# A minibinder against a Bacillota acyltransferase

A tryptophan, flanked by phenylalanines, leucines and isoleucines, marks this site on 1-acyl-sn-glycerol-3-phosphate acyltransferase from Bacillota. The binder is a helical miniprotein of 71 residues. All structures and binding outcomes here come from computer prediction, and none is measured experimentally.

Target sequence: MFYRLCRGLFRILFTFLCRWEIEGLQNVPEKGPVLIIANHISNWDPIVVGSALKRQVHFMAKQELFKIPVLSLIIKALGAFPVDRQRVDRAAIRRALELLENGKVVCIFPEGTRSKSGELLAPNSGAAYLALKSGAPVCPVALLGTDHIFSRGCFRKFRVRIGPLLDLRGQDRRDYQQVAFLMMEKIRELFSSSAQISRNLFSPAENTIKEKKGIG

Starting binder: MTEEEKEMEKLFKAAERDLKEYGKSPDDRFLYLSIFLVILIFGLLRNPGSFELYAKFFAEFMAAYEEAAKQ

Predicted complex (target, then binder):
Amino acid sequence: MFYRLCRGLFRILFTFLCRWEIEGLQNVPEKGPVLIIANHISNWDPIVVGSALKRQVHFMAKQELFKIPVLSLIIKALGAFPVDRQRVDRAAIRRALELLENGKVVCIFPEGTRSKSGELLAPNSGAAYLALKSGAPVCPVALLGTDHIFSRGCFRKFRVRIGPLLDLRGQDRRDYQQVAFLMMEKIRELFSSSAQISRNLFSPAENTIKEKKGIG
Amino acid sequence: MTEEEKEMEKLFKAAERDLKEYGKSPDDRFLYLSIFLVILIFGLLRNPGSFELYAKFFAEFMAAYEEAAKQ
């Protein structure tokens, strides 16, 4: 009940105040396991993804968020569980695999941290490990503008773009980093129809080059 | 106060503390305001008779919100 209330109230807020736009909801299977992979630019992002999808989404969220009492209550009610991003967190991975084995929806942010610049960061291999180990369908999601939902005294529009399921067949299952880069590339492709948003190509982690912004 | 009202008071006061400590940007302050409103609506759906008490906590939260926004 609390999950449905939270989702409903945030959907009302996003619809009437932020005028959010959701594309590609039909790409998420109605039943069975799904691994959602999304970029991460805001503390809002778990709530945005959880509110956008029709199915309850279980998030791997950094454990520091679970030390914030009221935020942790809300994100737990929405399905989040903690992960230690500074070390291999076997319990969080096992929990995610268990949820996927039980036909649930799990969301992971392959970047491992929130991008402060709005640019996509280099991924870690955790998302690739979950995808390959579980065998679950992988659904890329791009979050655009969730880092400035309320700015300059106004509510701002943001977008959720849900891409088609990824085909990971033929990928080397022992090269998790290569699969993780493929996942980030698929998220980046969802940004292509919004070239005006993609204004910078380098990352704070110094793993990417940067500039702008030709559409290719 | 009833037991439910005591539990809700803890949540409202925790939300106020989270706002003061983590509400550094306008987006984050609005996030905590939105969370407070969700908790408030949940509490009122379960116990409408607590409206005056919960409205007092909302007023306290809004005072903290306005103070945080001055930074």
């Amino acid at each position: 009940m609390f999950y449905r209330l939270c989702r409903g109230l945030f959907r009302i807020l996003f619809t009437f105040l932020c005028r959010w736009e959701i594309e590609g909801l039909q790409n998420v299977p109605e039943k069975g396991p799904v691994l959602i992979i999304a970029n991460h630019i805001s503390n809002w992002d778990p709530i945005v993804v959880g509110s956008a999808l029709k199915r309850q989404v279980h998030f791997m969220a950094k454990q520091e968020l679970f030390k914030i009492p009221v935020l942790s209550l809300i994100i737990k009610a929405l399905g989040a569980f903690p992960v230690d991003r500074q070390r291999v967190d076997r319990a969080a991975i096992r929990r995610a695999l268990e949820l996927l084995e039980n036909g649930k929806v799990v969301c992971i942010f392959p970047e491992g941290t929130r991008s402060k610049s709005g640019e996509l960061l280099a991924p870690n291999s955790g998302a690739a490990y979950l995808a390959l180990k579980s065998g679950a369908p992988v659904c890329p999601v791009a979050l655009l503008g969730t880092d400035h939902i309320f700015s300059r005294g106004c509510f701002r529009k943001f977008r959720v773009r849900i891409g088609p399921l990824l085909d990971l067949r033929g990928q080397d299952r022992r090269d998790y980093q290569q699969v993780a880069f493929l996942m980030m590339e698929k998220i980046r492709e969802l940004f292509s129809s919004s070239a005006q948003i993609s204004r910078n190509l380098f990352s704070p982690a110094e793993n990417t080059i940067k500039e702008k912004k030709g559409i290719g | 106060m009833t037991e439910e009202e005591k539990e809700m008071e803890k949540l409202f006061k925790a939300a106020e503390r989270d706002l003061k400590e983590y509400g550094k940007s306008p987006d984050d302050r609005f996030l905590y305001l939105s969370i407070f409103l969700v908790i408030l609506i949940f509490g009122l759906l379960r116990n409408p008779g607590s409206f005056e008490l919960y409205a007092k906590f909302f007023a306290e939260f809004m005072a903290a919100y306005e103070e945080a926004a001055k930074q």

The binder's first helix lies along the target segment from Ile68 to Leu73. Its second helix runs from the target's Trp44 and the loop around His148 to the target's N-terminal helix. Each candidate is made from the running best and compared with it.

## The contact faces of the two helices

With p.Asp18Val, predicted affinity falls. Asp18, in the binder's first helix, rests against the target's Ile68 and hydrogen bonds to the backbone of Val70. Valine cannot make that bond, which may explain the loss, but the candidate's placement is too uncertain to show its contacts.

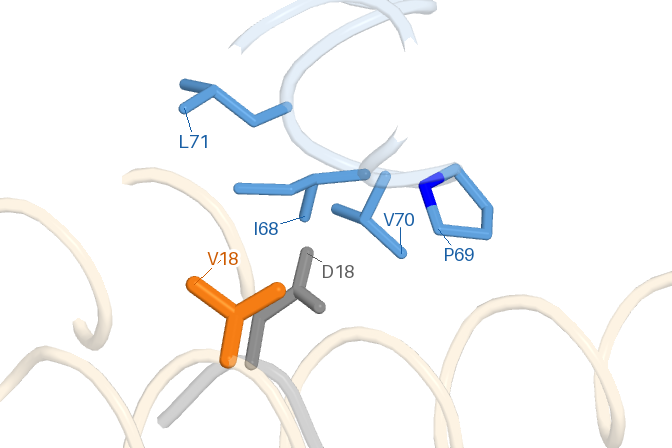
The p.Asp18Val site with target residues Ile68 to Leu71, showing the old side chain in gray, the new one in orange and the target's residues in blue. Each close-up shows one of several predicted models, with close polar atoms joined by dashes; some don't hold up in repeat predictions, and the text doesn't count them.

Together, p.Asp28Gln, p.Val38Ile and p.Ile41Leu are predicted to impair binding. Along the second helix, Asp28 hydrogen bonds to the target's Asn43, Val38 meets its Cys6, Leu9 and Phe10, and Ile41 touches its Leu9. The candidate has no reliable modelled position, and the loss cannot be assigned to any one mutation.

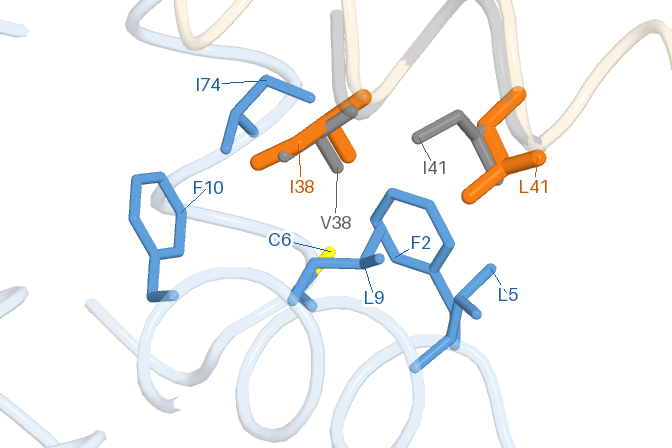
The p.Val38Ile and p.Ile41Leu sites with target residues including Cys6, Leu9 and Phe10.

Combining p.Leu11Phe, p.Tyr32Phe and p.Leu45Phe leaves predicted affinity about the same. The original side chains contact the target's Leu73, Ile68 and Leu5, respectively. Phenylalanine keeps all three positions hydrophobic, though where the rings would sit is unresolved. The starting design remains the running best.

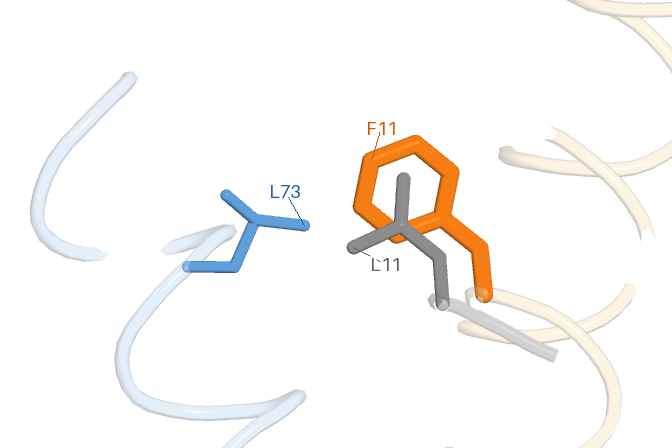
The p.Leu11Phe site beside the target's Leu73.

## The loop around the target's His148

Predicted affinity rises sharply with p.Asp27Asn. Near the start of the binder's second helix, Asp27 touches the target's His148, bonds through its own backbone to Trp44, and hydrogen bonds to the backbone of His148, Ile149 and Phe150. Asn27 gives up the bond to His148 but keeps the rest, adding bonds to the backbone of Thr146 and Asp147 and a backbone-to-backbone bond with Phe150.

An amide both donates and accepts hydrogen bonds, whereas a charged carboxylate only accepts them. Asparagine therefore probably suits a loop that presents carbonyls as well as NH groups. This candidate becomes the running best.

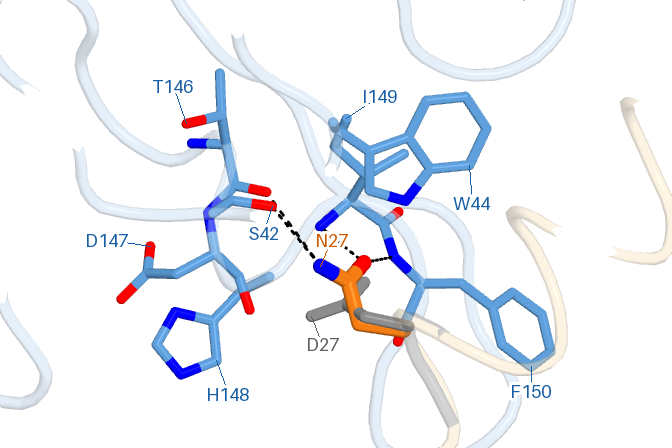
The p.Asp27Asn site with the target's Ser42, Trp44 and residues Thr146 to Phe150.

## The hydrophobic surface from Val70 to Trp44

The mutation p.Ile39Glu is predicted to impair binding. Ile39, in the second helix, lies against the target's Val70, which glutamate only grazes. The binder's Val38 also loses touch with the target's Cys6. A charge is probably a poor match for this nonpolar patch.

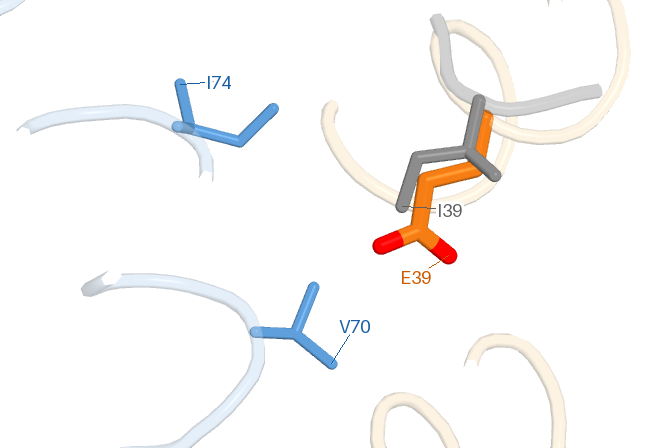
The p.Ile39Glu site with the target's Val70 and Ile74.

For p.Ala15Pro, predicted affinity is far lower. Ala15 sits within the first helix, against the target's Val70. Proline lacks the backbone NH that a helix needs and may distort it, although the candidate cannot be placed with confidence.

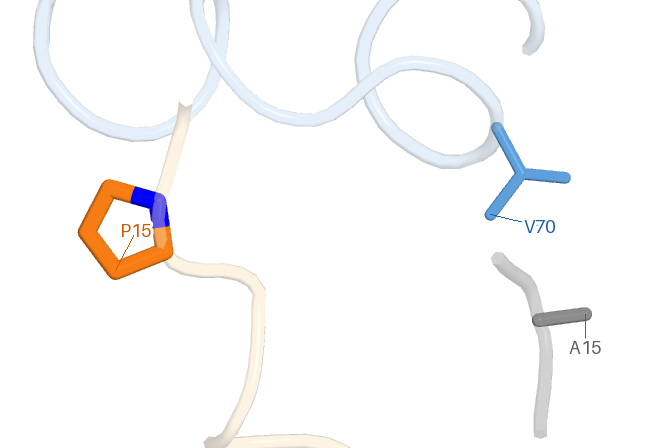
The p.Ala15Pro variant laid onto the earlier design's pose, beside the target's Val70.

With p.Ile35Pro, predicted affinity drops steeply. Ile35 reaches the target's Leu71 and Ile74 from the middle of the second helix. No dependable arrangement emerges for the candidate, but proline plausibly both bends the helix and removes hydrophobic bulk.

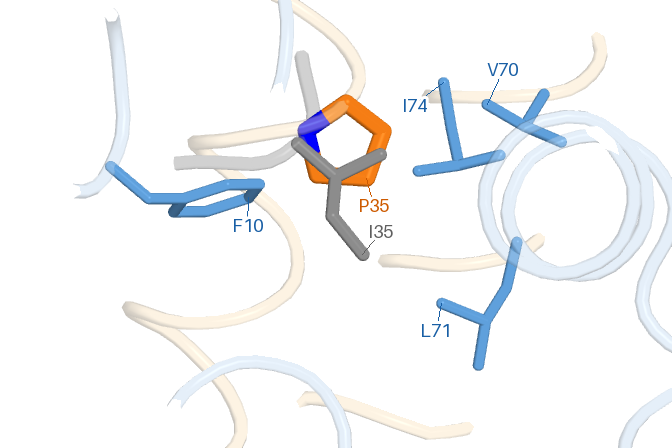
The p.Ile35Pro site with the target's Phe10, Val70, Leu71 and Ile74.

The set p.Ser34Asp, p.Phe42Tyr and p.Leu45Val is predicted to impair binding severely. Ser34 only brushes the target's Phe10, Leu13 and Trp44, while Asp34 presses against the latter two. Tyr42 keeps the contacts of Phe42 with the target's Phe2 and Leu5, but the shorter Val45 no longer holds Leu5. The binder's Phe30 also loses the target's Ile149. Burying a charge and shortening a hydrophobic side chain could each be costly, and this candidate does not separate them.

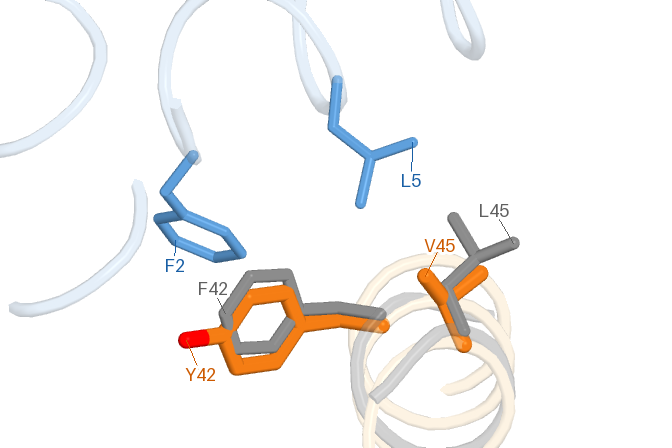
The p.Phe42Tyr and p.Leu45Val sites with the target's Phe2 and Leu5.

Predicted affinity is lower with p.Phe30Leu. The binder's Phe30 fills a pocket formed by the target's Leu13, Trp44, Ile149, Phe150 and Phe155. Leucine keeps the aromatic neighbors but loses Leu13 and Ile149, suggesting that it is too small to span the pocket.

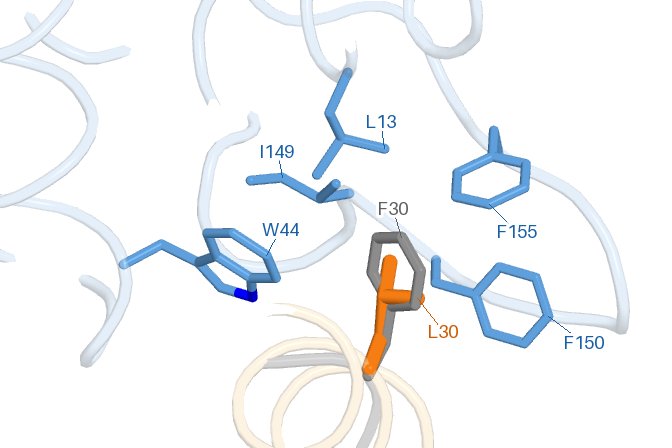
The p.Phe30Leu site with the target's Leu13, Trp44, Ile149, Phe150 and Phe155.

## The turn at the target's Pro69 and its surroundings

Introducing p.Asp18Leu lowers predicted affinity. In the running best, Asp18 touches the target's Ile68 and Val70, whereas leucine meets Leu71 instead. The first helix appears to shift: Ala15 loses the target's Val70, Tyr22 loses Ile68, and Leu11 trades Leu73 for Ile74. New contacts from the binder's Lys10 to Val70 and Ser34 to Phe10 do not compensate. Taken with the valine result, this suggests that position 18 prefers a polar group despite its hydrophobic neighbors.

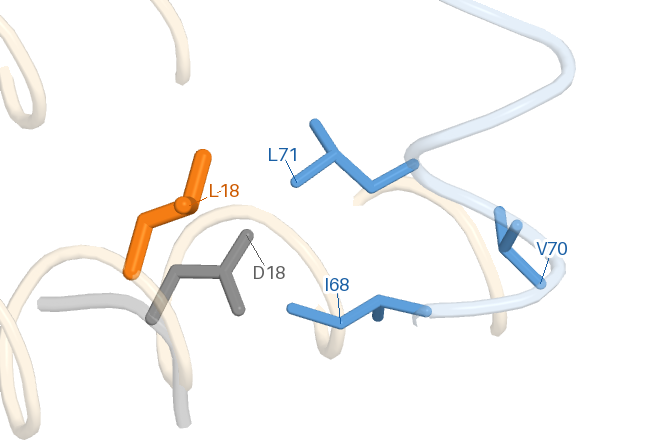
The p.Asp18Leu site with the target's Ile68, Val70 and Leu71.

The mutation p.Ala14Leu is predicted to improve binding. From the first helix, Ala14 scarcely reaches the target's Pro69 and Val70. Leucine settles against Pro69, probably covering nonpolar surface that alanine leaves open. The running best now carries Leu14 and Asn27.

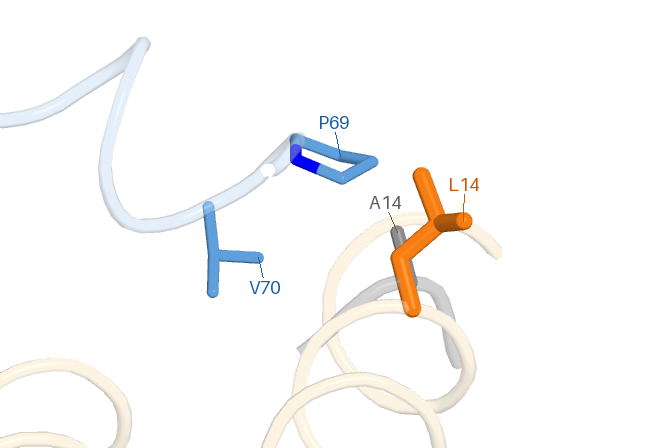
The p.Ala14Leu site with the target's Pro69 and Val70.

Predicted affinity hardly moves with p.Ile35Leu. In the running best, Ile35 contacts the target's Val70, Leu71 and Ile74, and leucine retains the last two. The binder's Asp18 and Tyr32 also lose Val70, and Val38 loses Cys6. These losses carry no evident cost, and the mutation is not kept.

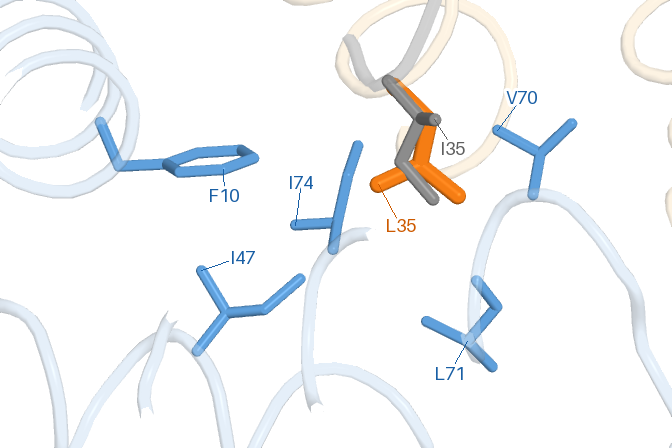
The p.Ile35Leu site with target residues including Val70, Leu71 and Ile74.

With p.Asp18Glu, predicted affinity is essentially unchanged. Like aspartate, glutamate touches the target's Ile68, Pro69 and Val70 and hydrogen bonds to the Val70 backbone, but it also bonds to the backbone of Leu71. Elsewhere, the binder's Asp28 gains a bond to the target's Asn43, while Tyr32 loses Ile68 and Val70, and Ile35 loses Val70. Gains and losses may cancel, and the running best stands.

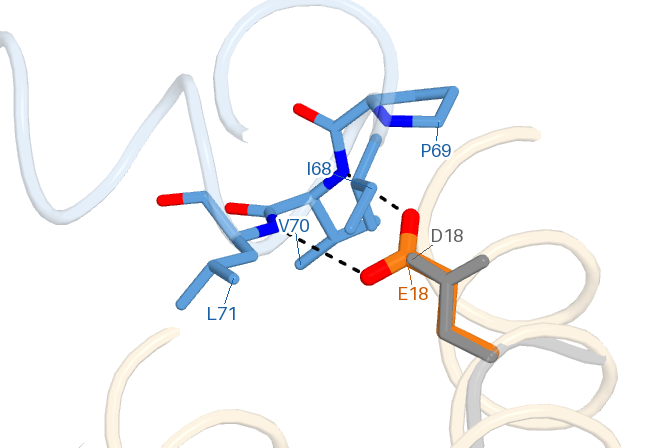
The p.Asp18Glu site with the target's Ile68, Pro69, Val70 and Leu71.

## The target's N-terminal helix and neighboring patches

On its own, p.Phe42Tyr makes little difference to predicted affinity. Either ring lies against the target's Phe2 and Leu5, so the hydroxyl seems tolerated, though it is not carried forward. This points to Asp34, Val45 or both as the likelier source of the earlier combined loss.

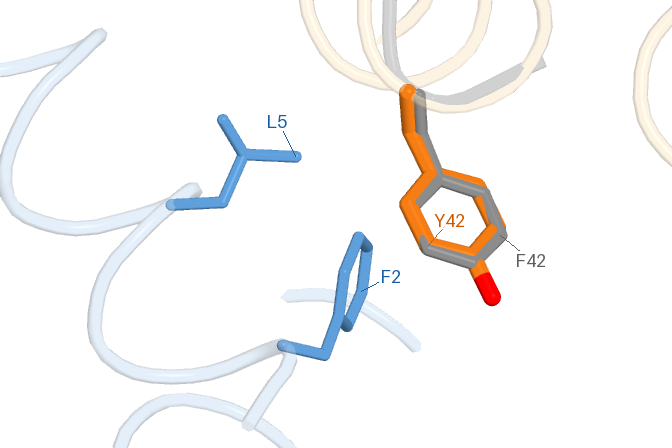
The p.Phe42Tyr site with the target's Phe2 and Leu5.

When p.Asp18Glu, p.Ile35Leu and p.Ile41Val are combined, predicted affinity is higher. Glu18 again bonds to the backbone of the target's Val70 and Leu71, Leu35 keeps Leu71 and Ile74 but not Val70, and Val41 preserves the contact of Ile41 with Leu9. The binder's Asp28 gains its bond to the target's Asn43, Ile39 trades Leu73 for Ile74, and Tyr32 loses Ile68 and Val70.

The first two mutations are each neutral alone and the third is untested alone, so this comparison credits only the set. All three enter the running best.

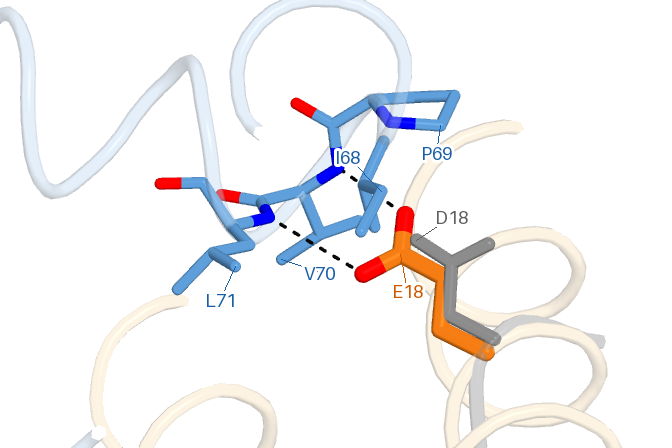
The p.Asp18Glu site in the combined candidate, with target residues Ile68 to Leu71.

The reversal p.Glu18Asp is predicted to impair binding. Aspartate keeps the target's Ile68 and the bond to the Val70 backbone, but loses the bond to Leu71 and the nonpolar contacts with Pro69 and Val70. Glutamate thus contributes when Leu35 and Val41 are present. Its extra reach probably helps it meet the free NH groups where the target's helix begins.

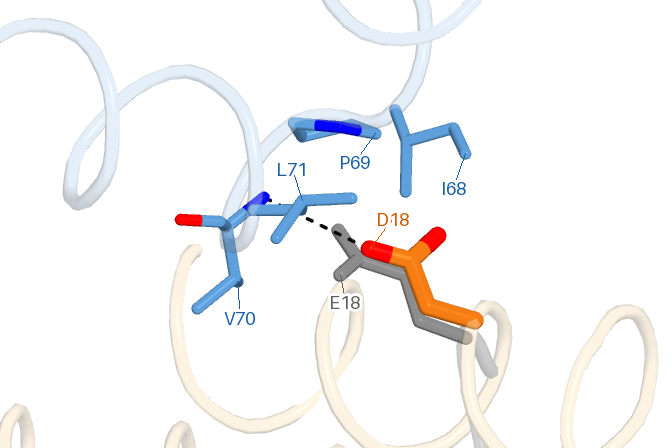
The p.Glu18Asp site with the target's Ile68, Pro69, Val70 and Leu71.

Predicted affinity stays about level with p.Leu11Tyr. In the running best, Leu11 only skims the target's Val70 and Leu73. Tyrosine makes firmer contact with Leu73 to no apparent benefit, suggesting that this first-helix position is peripheral. Leu11 stays.

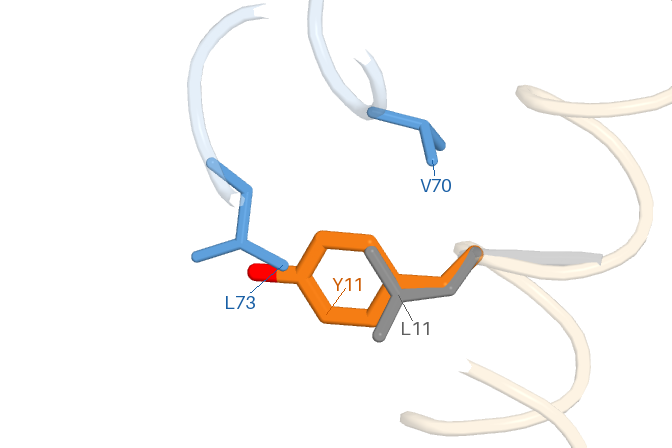
The p.Leu11Tyr site with the target's Val70 and Leu73.

## The pocket beside the target's Trp44

With p.Phe30Tyr, predicted affinity falls sharply. Tyrosine keeps the target's Phe150 and Phe155 but loses Leu13, Trp44 and Ile149. The hydroxyl probably finds neither room nor a polar partner and displaces the ring. Together with the leucine result, this suggests a pocket that selects for both size and nonpolar character.

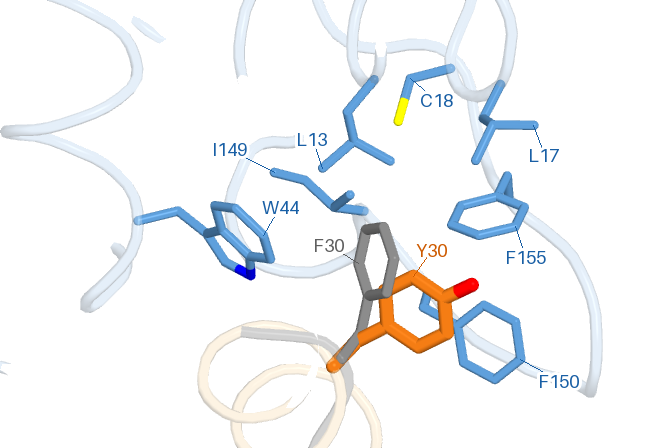
The p.Phe30Tyr site with target residues including Leu13, Trp44, Ile149, Phe150 and Phe155.

## What the target wants

The best design overall carries p.Ala14Leu, p.Asp18Glu, p.Asp27Asn, p.Ile35Leu and p.Ile41Val. Its predicted affinity is far higher than that of the starting design, and its interface is modelled with confidence.

Final binder: MTEEEKEMEKLFKLAERELKEYGKSPNDRFLYLSLFLVILVFGLLRNPGSFELYAKFFAEFMAAYEEAAKQ

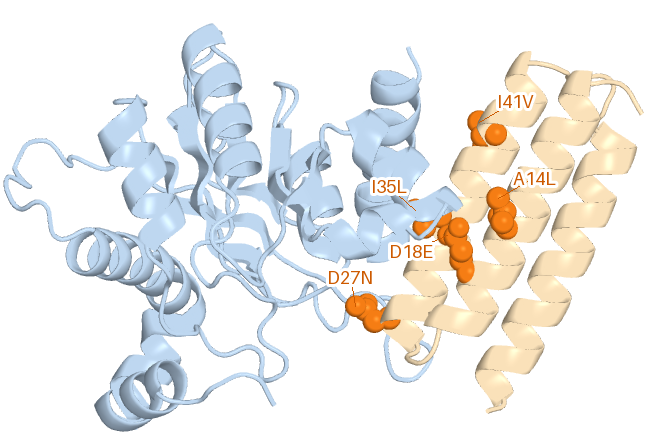
The whole final complex, with the target in pale blue, the binder in pale orange and the side chains that differ from the start as orange spheres.

The predictions favor a hydrophobic binder face with polar side chains placed where the target exposes its backbone. Asparagine at binder position 27 gives the clearest gain, engaging the target loop from Thr146 to Phe150. An acidic residue suits position 18, preferably glutamate when Leu35 and Val41 are present, where it bonds to the backbone of the target's Val70 and Leu71.

Among nonpolar positions, the predictions favor phenylalanine at 30 for the pocket beside the target's Trp44, leucine at 14 against its Pro69, and aliphatic side chains at 35 and 39 near its Ile74. The binder's Val38, Val41, Phe42 and Leu45 cover the target's N-terminal helix, and tyrosine is tolerated at binder positions 11 and 42.

They disfavor proline at binder positions 15 and 35, valine or leucine at 18, leucine and especially tyrosine at 30, and glutamate at 39. Aspartate at 34 and valine at 45 are also suspect, though they appear only together.